Fitting a minibinder to a DUF4397 domain

How can one small protein satisfy a surface that is partly oily and partly polar? That is the problem posed by this site on a DUF4397 domain-containing protein from Lachnospiraceae. Its strands and loops place leucines, prolines and aromatic rings, which tend to avoid water, beside amide and hydroxyl groups, which need hydrogen-bond partners once buried.

Target sequence: MYPVWGAGGLTSLPTDDTITLQPGYVYAVSYVFLATPEPGNYFQILPFMNGTPRLLYSFTGNAANGRNAAASAFFLTNEALYEPVDLSFSLTYPDTVRNIDISGAVSIYPAAIAVSEEFF

Starting binder, 89 residues: SIKLDVELDADLDLDYEAEVKQFGDDYLINVVVKDEDGNSKLLFTIYVYYEDGKYKLEVRTMKALADALGVEEVEVELDGDNKVEIKIR

The binder approaches with strands 2 to 5, reaching target residues that include Y42, Q44, L55 and T92. All structures and binding effects described here come from computation, and none has been measured in a laboratory. Each mutant is made from, and compared with, the working design, meaning the best one so far. Edit positions always refer to the binder.

1. What does T to I at position 45, in strand 4, do? It is predicted to stabilize the complex. The threonine hydrogen-bonds to target Q44, whereas isoleucine packs against target L55, and binder L42 gains contact with Q44. The new nonpolar contacts plausibly outweigh the lost bond and binder K21's lost contact with target T92. This mutant becomes the working design.

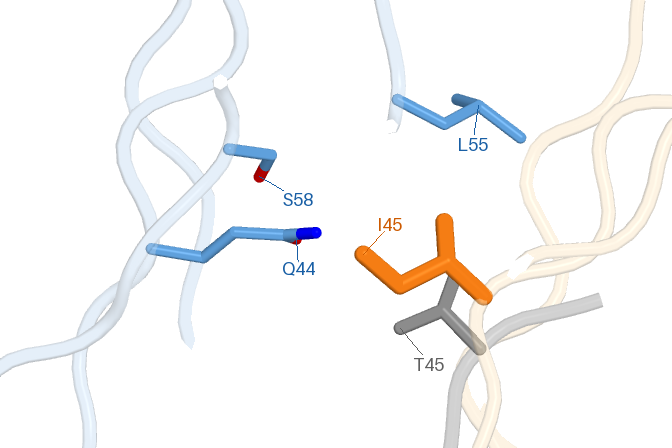
T to I at position 45 near target Q44, L55 and S58, with the old side chain gray, the new one orange and target residues blue. In every panel, a dashed line is a polar contact in that particular model; the discussion ignores those that don't recur across predictions.

2. What comes of S to L at position 40 with Y to W at position 49? Predicted affinity rises, and both edits are carried forward. In strand 4, L40 keeps the serine's contact with target Y42, reaches target P94 and trades a backbone hydrogen bond to target N41 for one to G40. Neither residue at position 49 touches the target steadily. Leucine against two rings is a plausible explanation, but the edits are not tested apart.

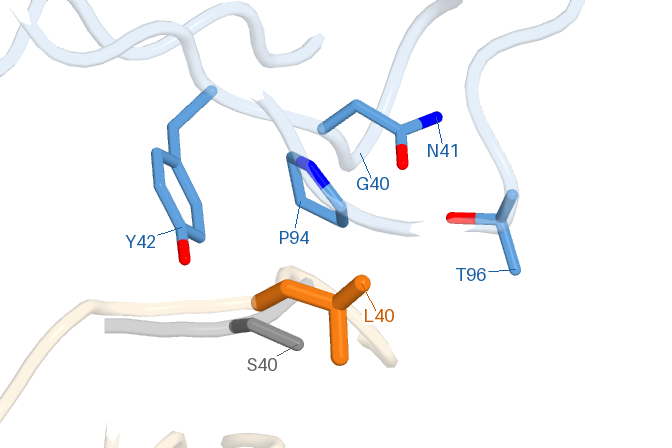
S to L at position 40, with target G40, N41, Y42 and P94.

3. How does the binder fare with E to F at position 19 and R to W at position 60? It is far less likely to bind, by the model, and no reliable pose emerges. Binder E19 lies against target P94, while R60, in strand 5, hydrogen-bonds to the backbone of target L55, L56 and S58. Tryptophan could hardly reproduce those bonds, though either edit may contribute. The working design stands.

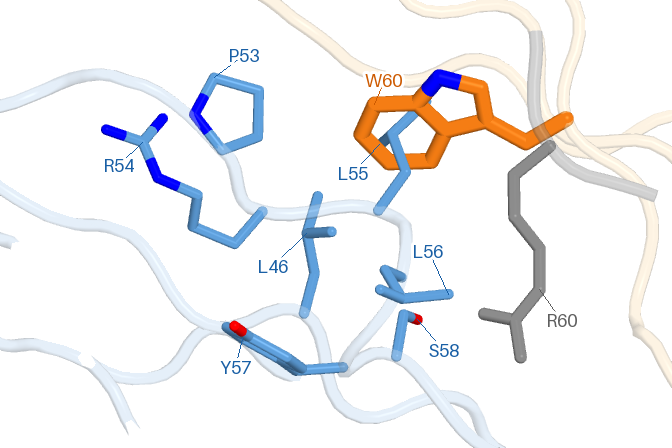
R to W at position 60, laid onto the earlier pose beside target L55, L56 and S58.

4. What about R to L at position 60 alone? Predicted affinity falls, so arginine stays. Leucine still packs against target L55 and L56, but all the arginine's hydrogen bonds to the target backbone disappear. This suggests that the position needs more than a greasy surface, since arginine offers both a long carbon chain and a tip that donates hydrogen bonds.

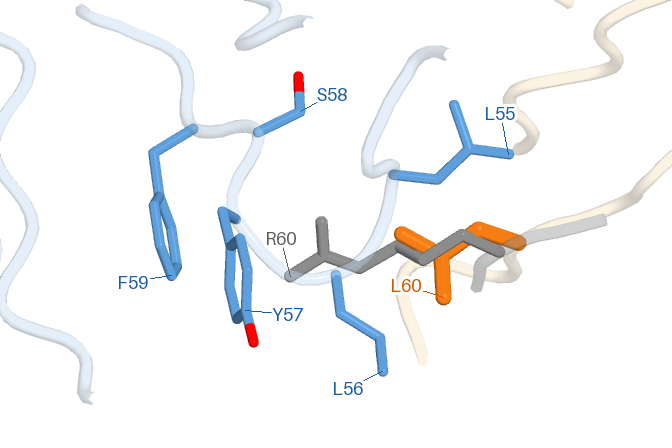
R to L at position 60, with target L55, L56 and S58.

5. What follows from L to I at position 4, V to M at position 32, I to T at position 45 and Y to F at position 47? Together they are predicted to stabilize the complex, and all four enter the working design. The pose shifts. Binder F47 sits on target L55 and L56, where tyrosine met P53 and L55, and M32 takes over valine's contact with target Y42. The restored T45 only grazes target Q44, and position 4 stays away from the interface. Elsewhere, binder K21 hydrogen-bonds to target T92, F23 gains target L46 and P53, and E19 moves away from the like charge of target D95. Better overall seating may explain the gain, but no single edit can claim it.

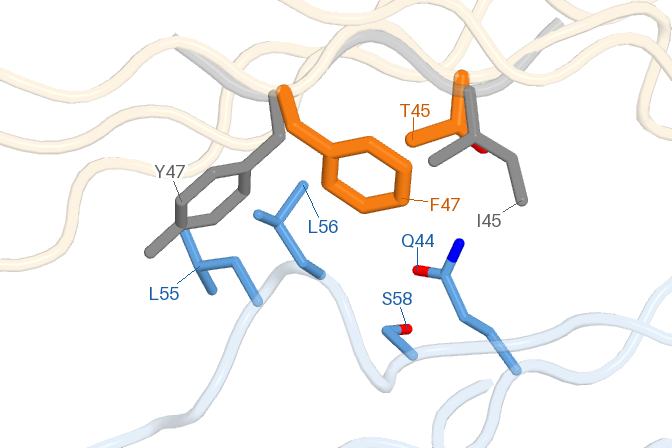
Y to F at position 47 and I to T at position 45, with the old binder laid onto the new pose near target Q44, L55 and L56.

6. Where do Y to R at position 27, M to D at position 32, E to S at position 58 and M to L at position 62 lead? Predicted affinity falls sharply, with no dependable pose, and the edits are dropped. Binder Y27 and M62 only brush the target, but M32 covers target Y42 and E58 rests on target L56. A short, charged aspartate seems a poor cover for an aromatic ring, although it is only one of four suspects.

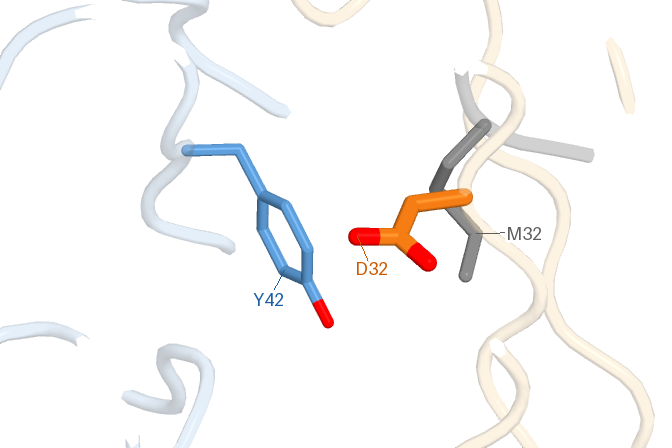
M to D at position 32, beside target Y42.

7. What happens with E to V at position 58, in strand 5? The mutant is less likely to bind, by the model, and is set aside. Valine meets target L55 instead of L56, and the pose changes: binder K21 loses its bond to target T92, F23 leaves target P53 and L55, and E19 approaches target D95. Glutamate's longer reach may help hold the binder in place, even next to leucines.

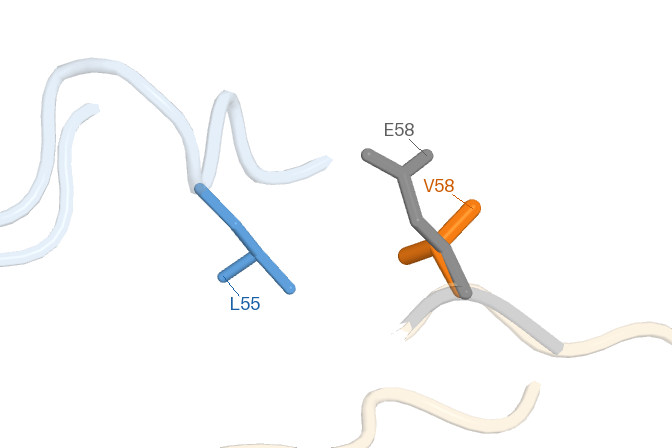
E to V at position 58, with the old binder laid onto the new pose near target L55.

8. What is the effect of K to Q at position 21, L to N at position 40, K to D at position 41 and F to N at position 47? They are predicted to destabilize the complex greatly and are not kept. Binder N40 and D41 hydrogen-bond to the target's N41 and N62 region, but position 40 loses target P94. In the shifted pose, Q21 no longer bonds to target T92, and N47 scarcely reaches target L55. The new polar contacts apparently cannot repay these losses.

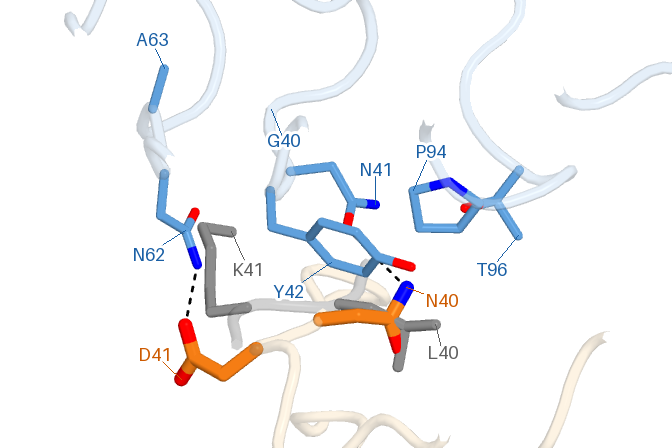
L to N at position 40 and K to D at position 41, with target N41, Y42, N62 and P94.

9. How does M to W at position 32, in strand 3, turn out? Predicted affinity falls steeply, so methionine remains. Tryptophan still contacts target Y42, but the binder moves, breaking the bond from its K21 to target T92 and pulling its F23 off target L46 and P53. The rigid double ring probably takes up too much room where valine and methionine both fit.

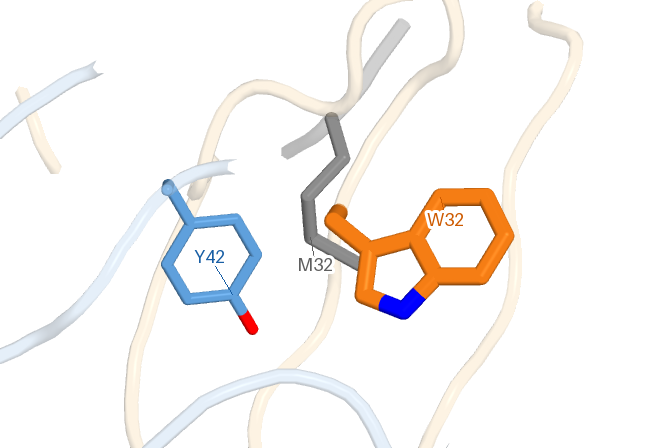
M to W at position 32, beside target Y42.

10. What do F to Y at position 47 and E to S at position 58 bring? The pair is predicted to destabilize the complex and is discarded. Binder Y47 touches target P53 instead of L55 and L56, while the short S58 loses L56 and only skims L55. The pose shifts much as in mutant 7. Lost coverage of the two target leucines is a likely cause, though the edits cannot be separated.

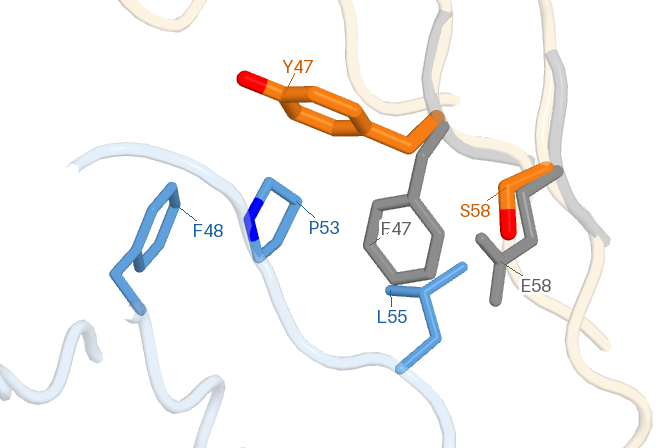
F to Y at position 47 and E to S at position 58, with the old binder laid onto the new pose near target P53 and L55.

11. What results from E to R at position 19, L to R at position 28, N to M at position 30 and L to F at position 40? The mutant is much less likely to bind, by the model, and has no trustworthy pose. In the working design, which is retained, L28 lies against target Q44 and L55, N30 hydrogen-bonds to Q44, and L40 covers target Y42 and P94; E19 contributes little contact. Putting a charge beside L55 while removing Q44's partner could be costly, but the cause is unresolved.

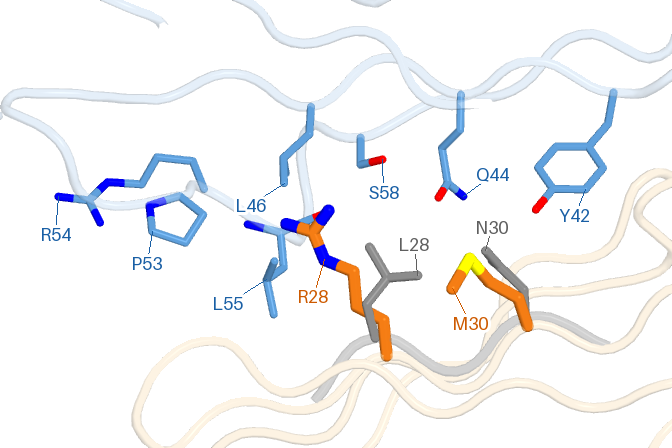
L to R at position 28 and N to M at position 30, laid onto the earlier pose near target Q44, L46 and L55.

12. What does L to W at position 42, in strand 4, change? It is predicted to destabilize the complex severely, and leucine is kept. Both residues pack against target Y42 and T60 and make a backbone hydrogen bond to target N62, so the contacts do not explain the result. Crowding by the larger side chain is one possibility.

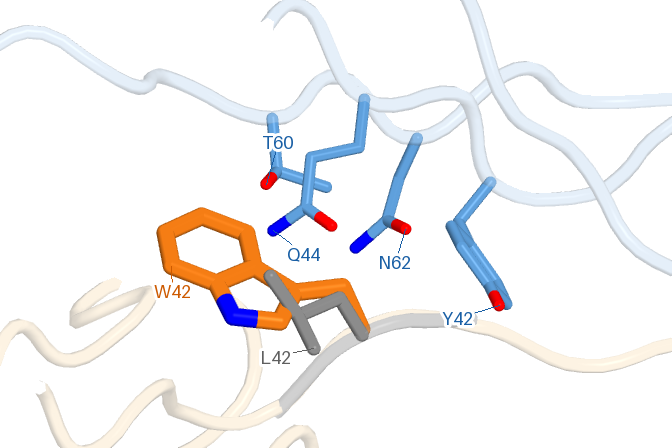
L to W at position 42, with target Y42, T60 and N62.

13. How do N to I at position 39, L to M at position 40, F to Y at position 47 and E to R at position 58 play out? Predicted affinity falls a long way, and none is adopted. Binder I39 gives up a hydrogen bond to target N41 and touches A64, M40 loses target P94, and Y47 loses target L56. Binder R58 ends up near target R54, another positive charge. The pose also moves, so repulsion and lost packing may both contribute.

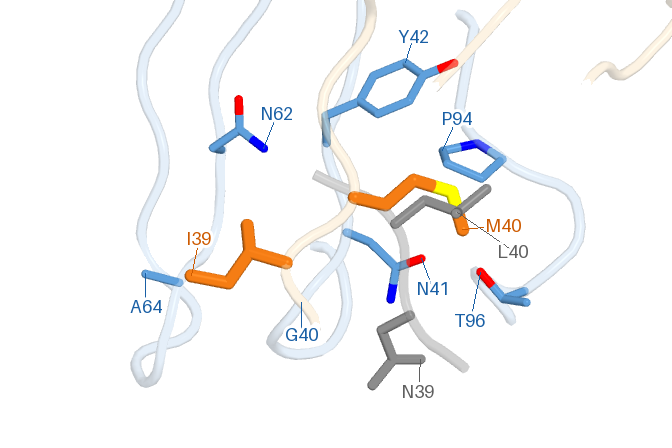
L to M at position 40 and N to I at position 39, with target N41, Y42, A64 and P94.

14. What about N to R at position 30 with E to Q at position 58? By the model, binding becomes far less likely, so the working design is unchanged. Binder R30 keeps the hydrogen bond to target Q44 and adds contact with Y42, but Q58 hardly touches target L56. Binder L28 also loses Q44, and K21 loses its bond to target T92. The long arginine may disturb its neighbors, though the glutamine could share the blame.

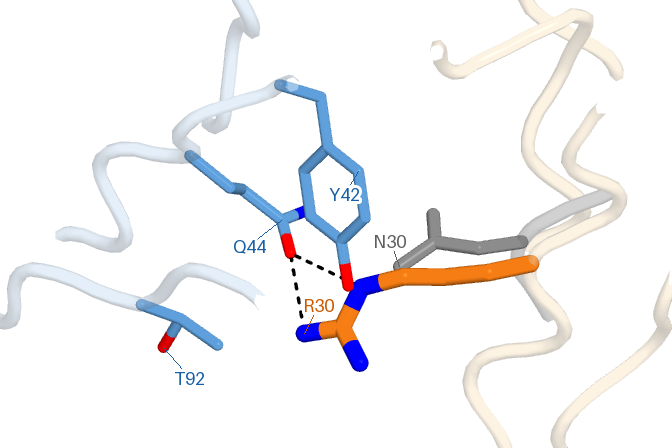
N to R at position 30, with target Y42, Q44 and T92.

15. What happens with D to Y at position 37, T to S at position 45, F to V at position 47 and M to I at position 62? Predicted affinity falls, and the edits are left behind. Binder S45 bonds to target Q44 and touches L55, but V47 exchanges target L56 for P53. The loop residues Y37 and I62 make no lasting contact. As the pose shifts, binder K21 loses its bond to target T92 and F23 loses target L46 and P53, which may outweigh the serine's new contacts.

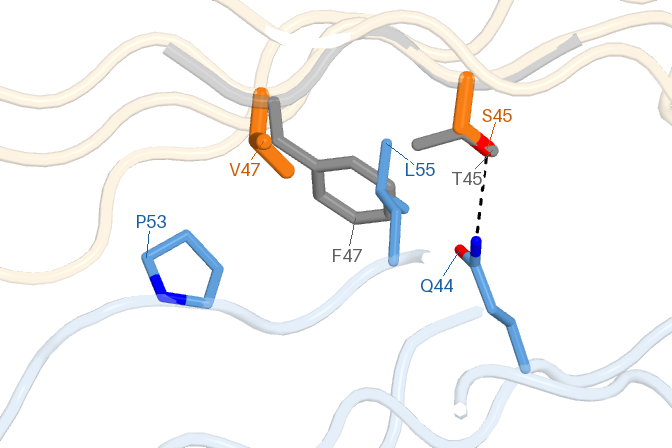
F to V at position 47 and T to S at position 45, with the old binder laid onto the new pose near target Q44, P53 and L55.

16. What comes of K to R at position 21, L to F at position 40, K to E at position 41 and F to L at position 47? The set is predicted to destabilize the complex strongly and is rejected. Binder F40 and L47 keep their predecessors' partners, and R21 bonds to both target T92 and Q44. However, E41 loses the lysine's hydrogen bond to the backbone of target G40 and its packing against N41 and N62, and binder E58 leaves target L56. The charge reversal is a plausible culprit, since glutamate cannot donate that bond, but it is not isolated.

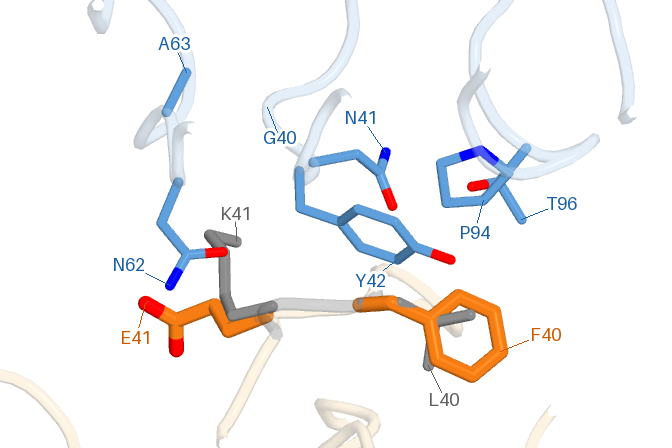
L to F at position 40 and K to E at position 41, with target G40, N41, Y42 and N62.

17. What does L to I at position 28, in strand 3, do? The mutant is less likely to bind, by the model, so leucine stays. Isoleucine keeps contact with target L55 but trades Q44 for L46. The two side chains are the same size and similarly oily, which suggests that the position of the branch matters here.

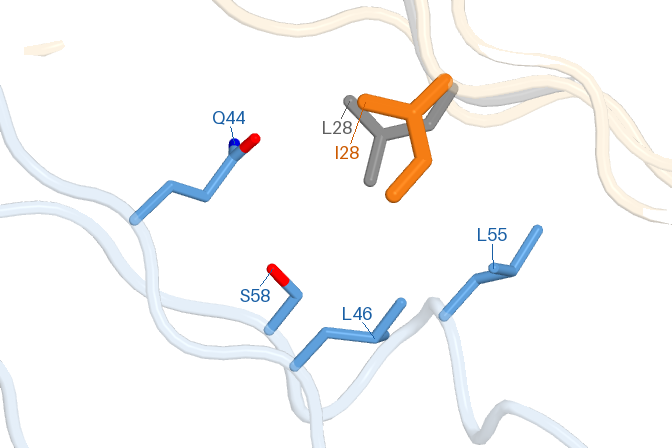
L to I at position 28, with target Q44, L46 and L55.

18. How does the binder respond to L to K at position 42 and F to L at position 47? Predicted affinity falls dramatically, no convincing pose is found, and neither edit is kept. Binder L42 sits against target Y42 and T60, where burying a lysine's charge could be expensive. Leucine at position 47 still reaches target L55 and L56 in mutant 16, making lysine the likelier problem, although that mutant also fares poorly.

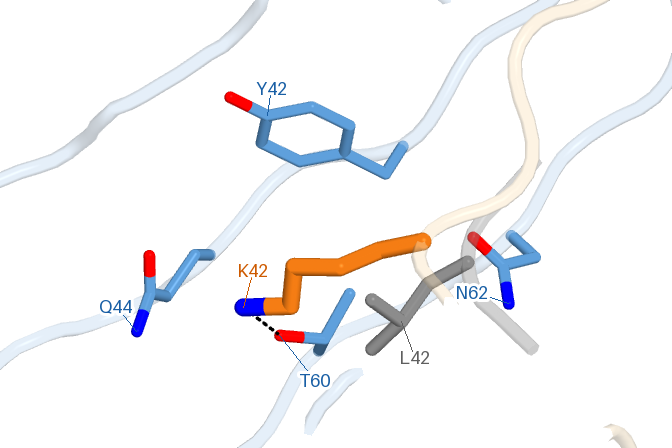
L to K at position 42, with target Y42, T60 and N62.

19. What follows from K to N at position 21 and R to Y at position 60? They are predicted to destabilize the complex markedly and are not carried forward. The shorter binder N21 loses target T92. Binder Y60 rests on target L55 and L56 but lacks arginine's bonds to the backbone of L56 and S58, and the pose shifts. Two polar anchors vanish together, and the second loss echoes mutant 4.

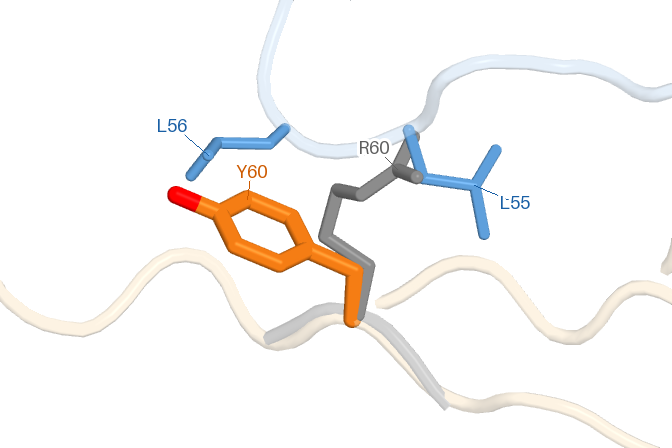
R to Y at position 60, with the old binder laid onto the new pose near target L55 and L56.

The best design overall is mutant 5, which has a confidently modelled interface and is predicted to bind far better than the start. It carries L to I at position 4, V to M at position 32, S to L at position 40, Y to F at position 47 and Y to W at position 49, with position 45 back at threonine.

Final binder: SIKIDVELDADLDLDYEAEVKQFGDDYLINVMVKDEDGNLKLLFTIFVWYEDGKYKLEVRTMKALADALGVEEVEVELDGDNKVEIKIR

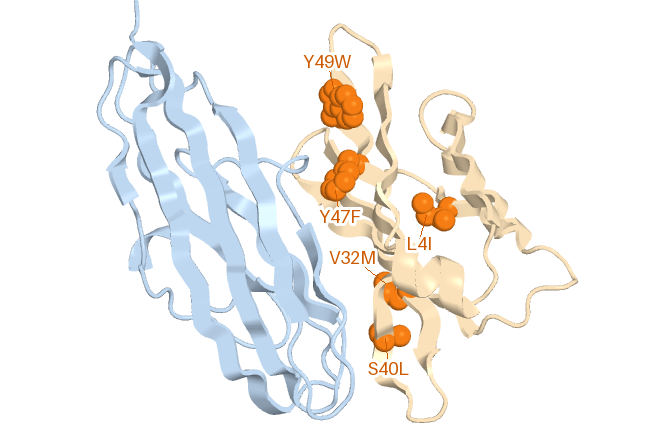
The final complex, with the target pale blue, the binder pale orange and side chains that differ from the start shown as orange spheres.

So what does this target want from a binder? The predictions favor moderately sized nonpolar side chains around target Y42, supplied by binder M32, L40 and L42. Around target L46, P53, L55 and L56, they favor the coverage given by binder F23, L28, F47 and W49, together with E58. Single edits support the choices at positions 28, 32, 42 and 58, while the others rest on contacts or grouped edits.

The predictions also favor hydrogen-bond partners for the polar groups: binder R60 for the backbone of target L56 and S58, K21 for target T92, N30 for target Q44, and N39 and K41 for the target's G40 and N41 loop. Of these, only R60 is tested alone. They disfavor tryptophan at position 32 or 42, a beta-branched residue at 28 or 58, and loss of the arginine at 60. More tentatively, they disfavor new charges against the oily patches, and edits that tip binder E19 toward target D95 while pulling K21 and F23 off their partners.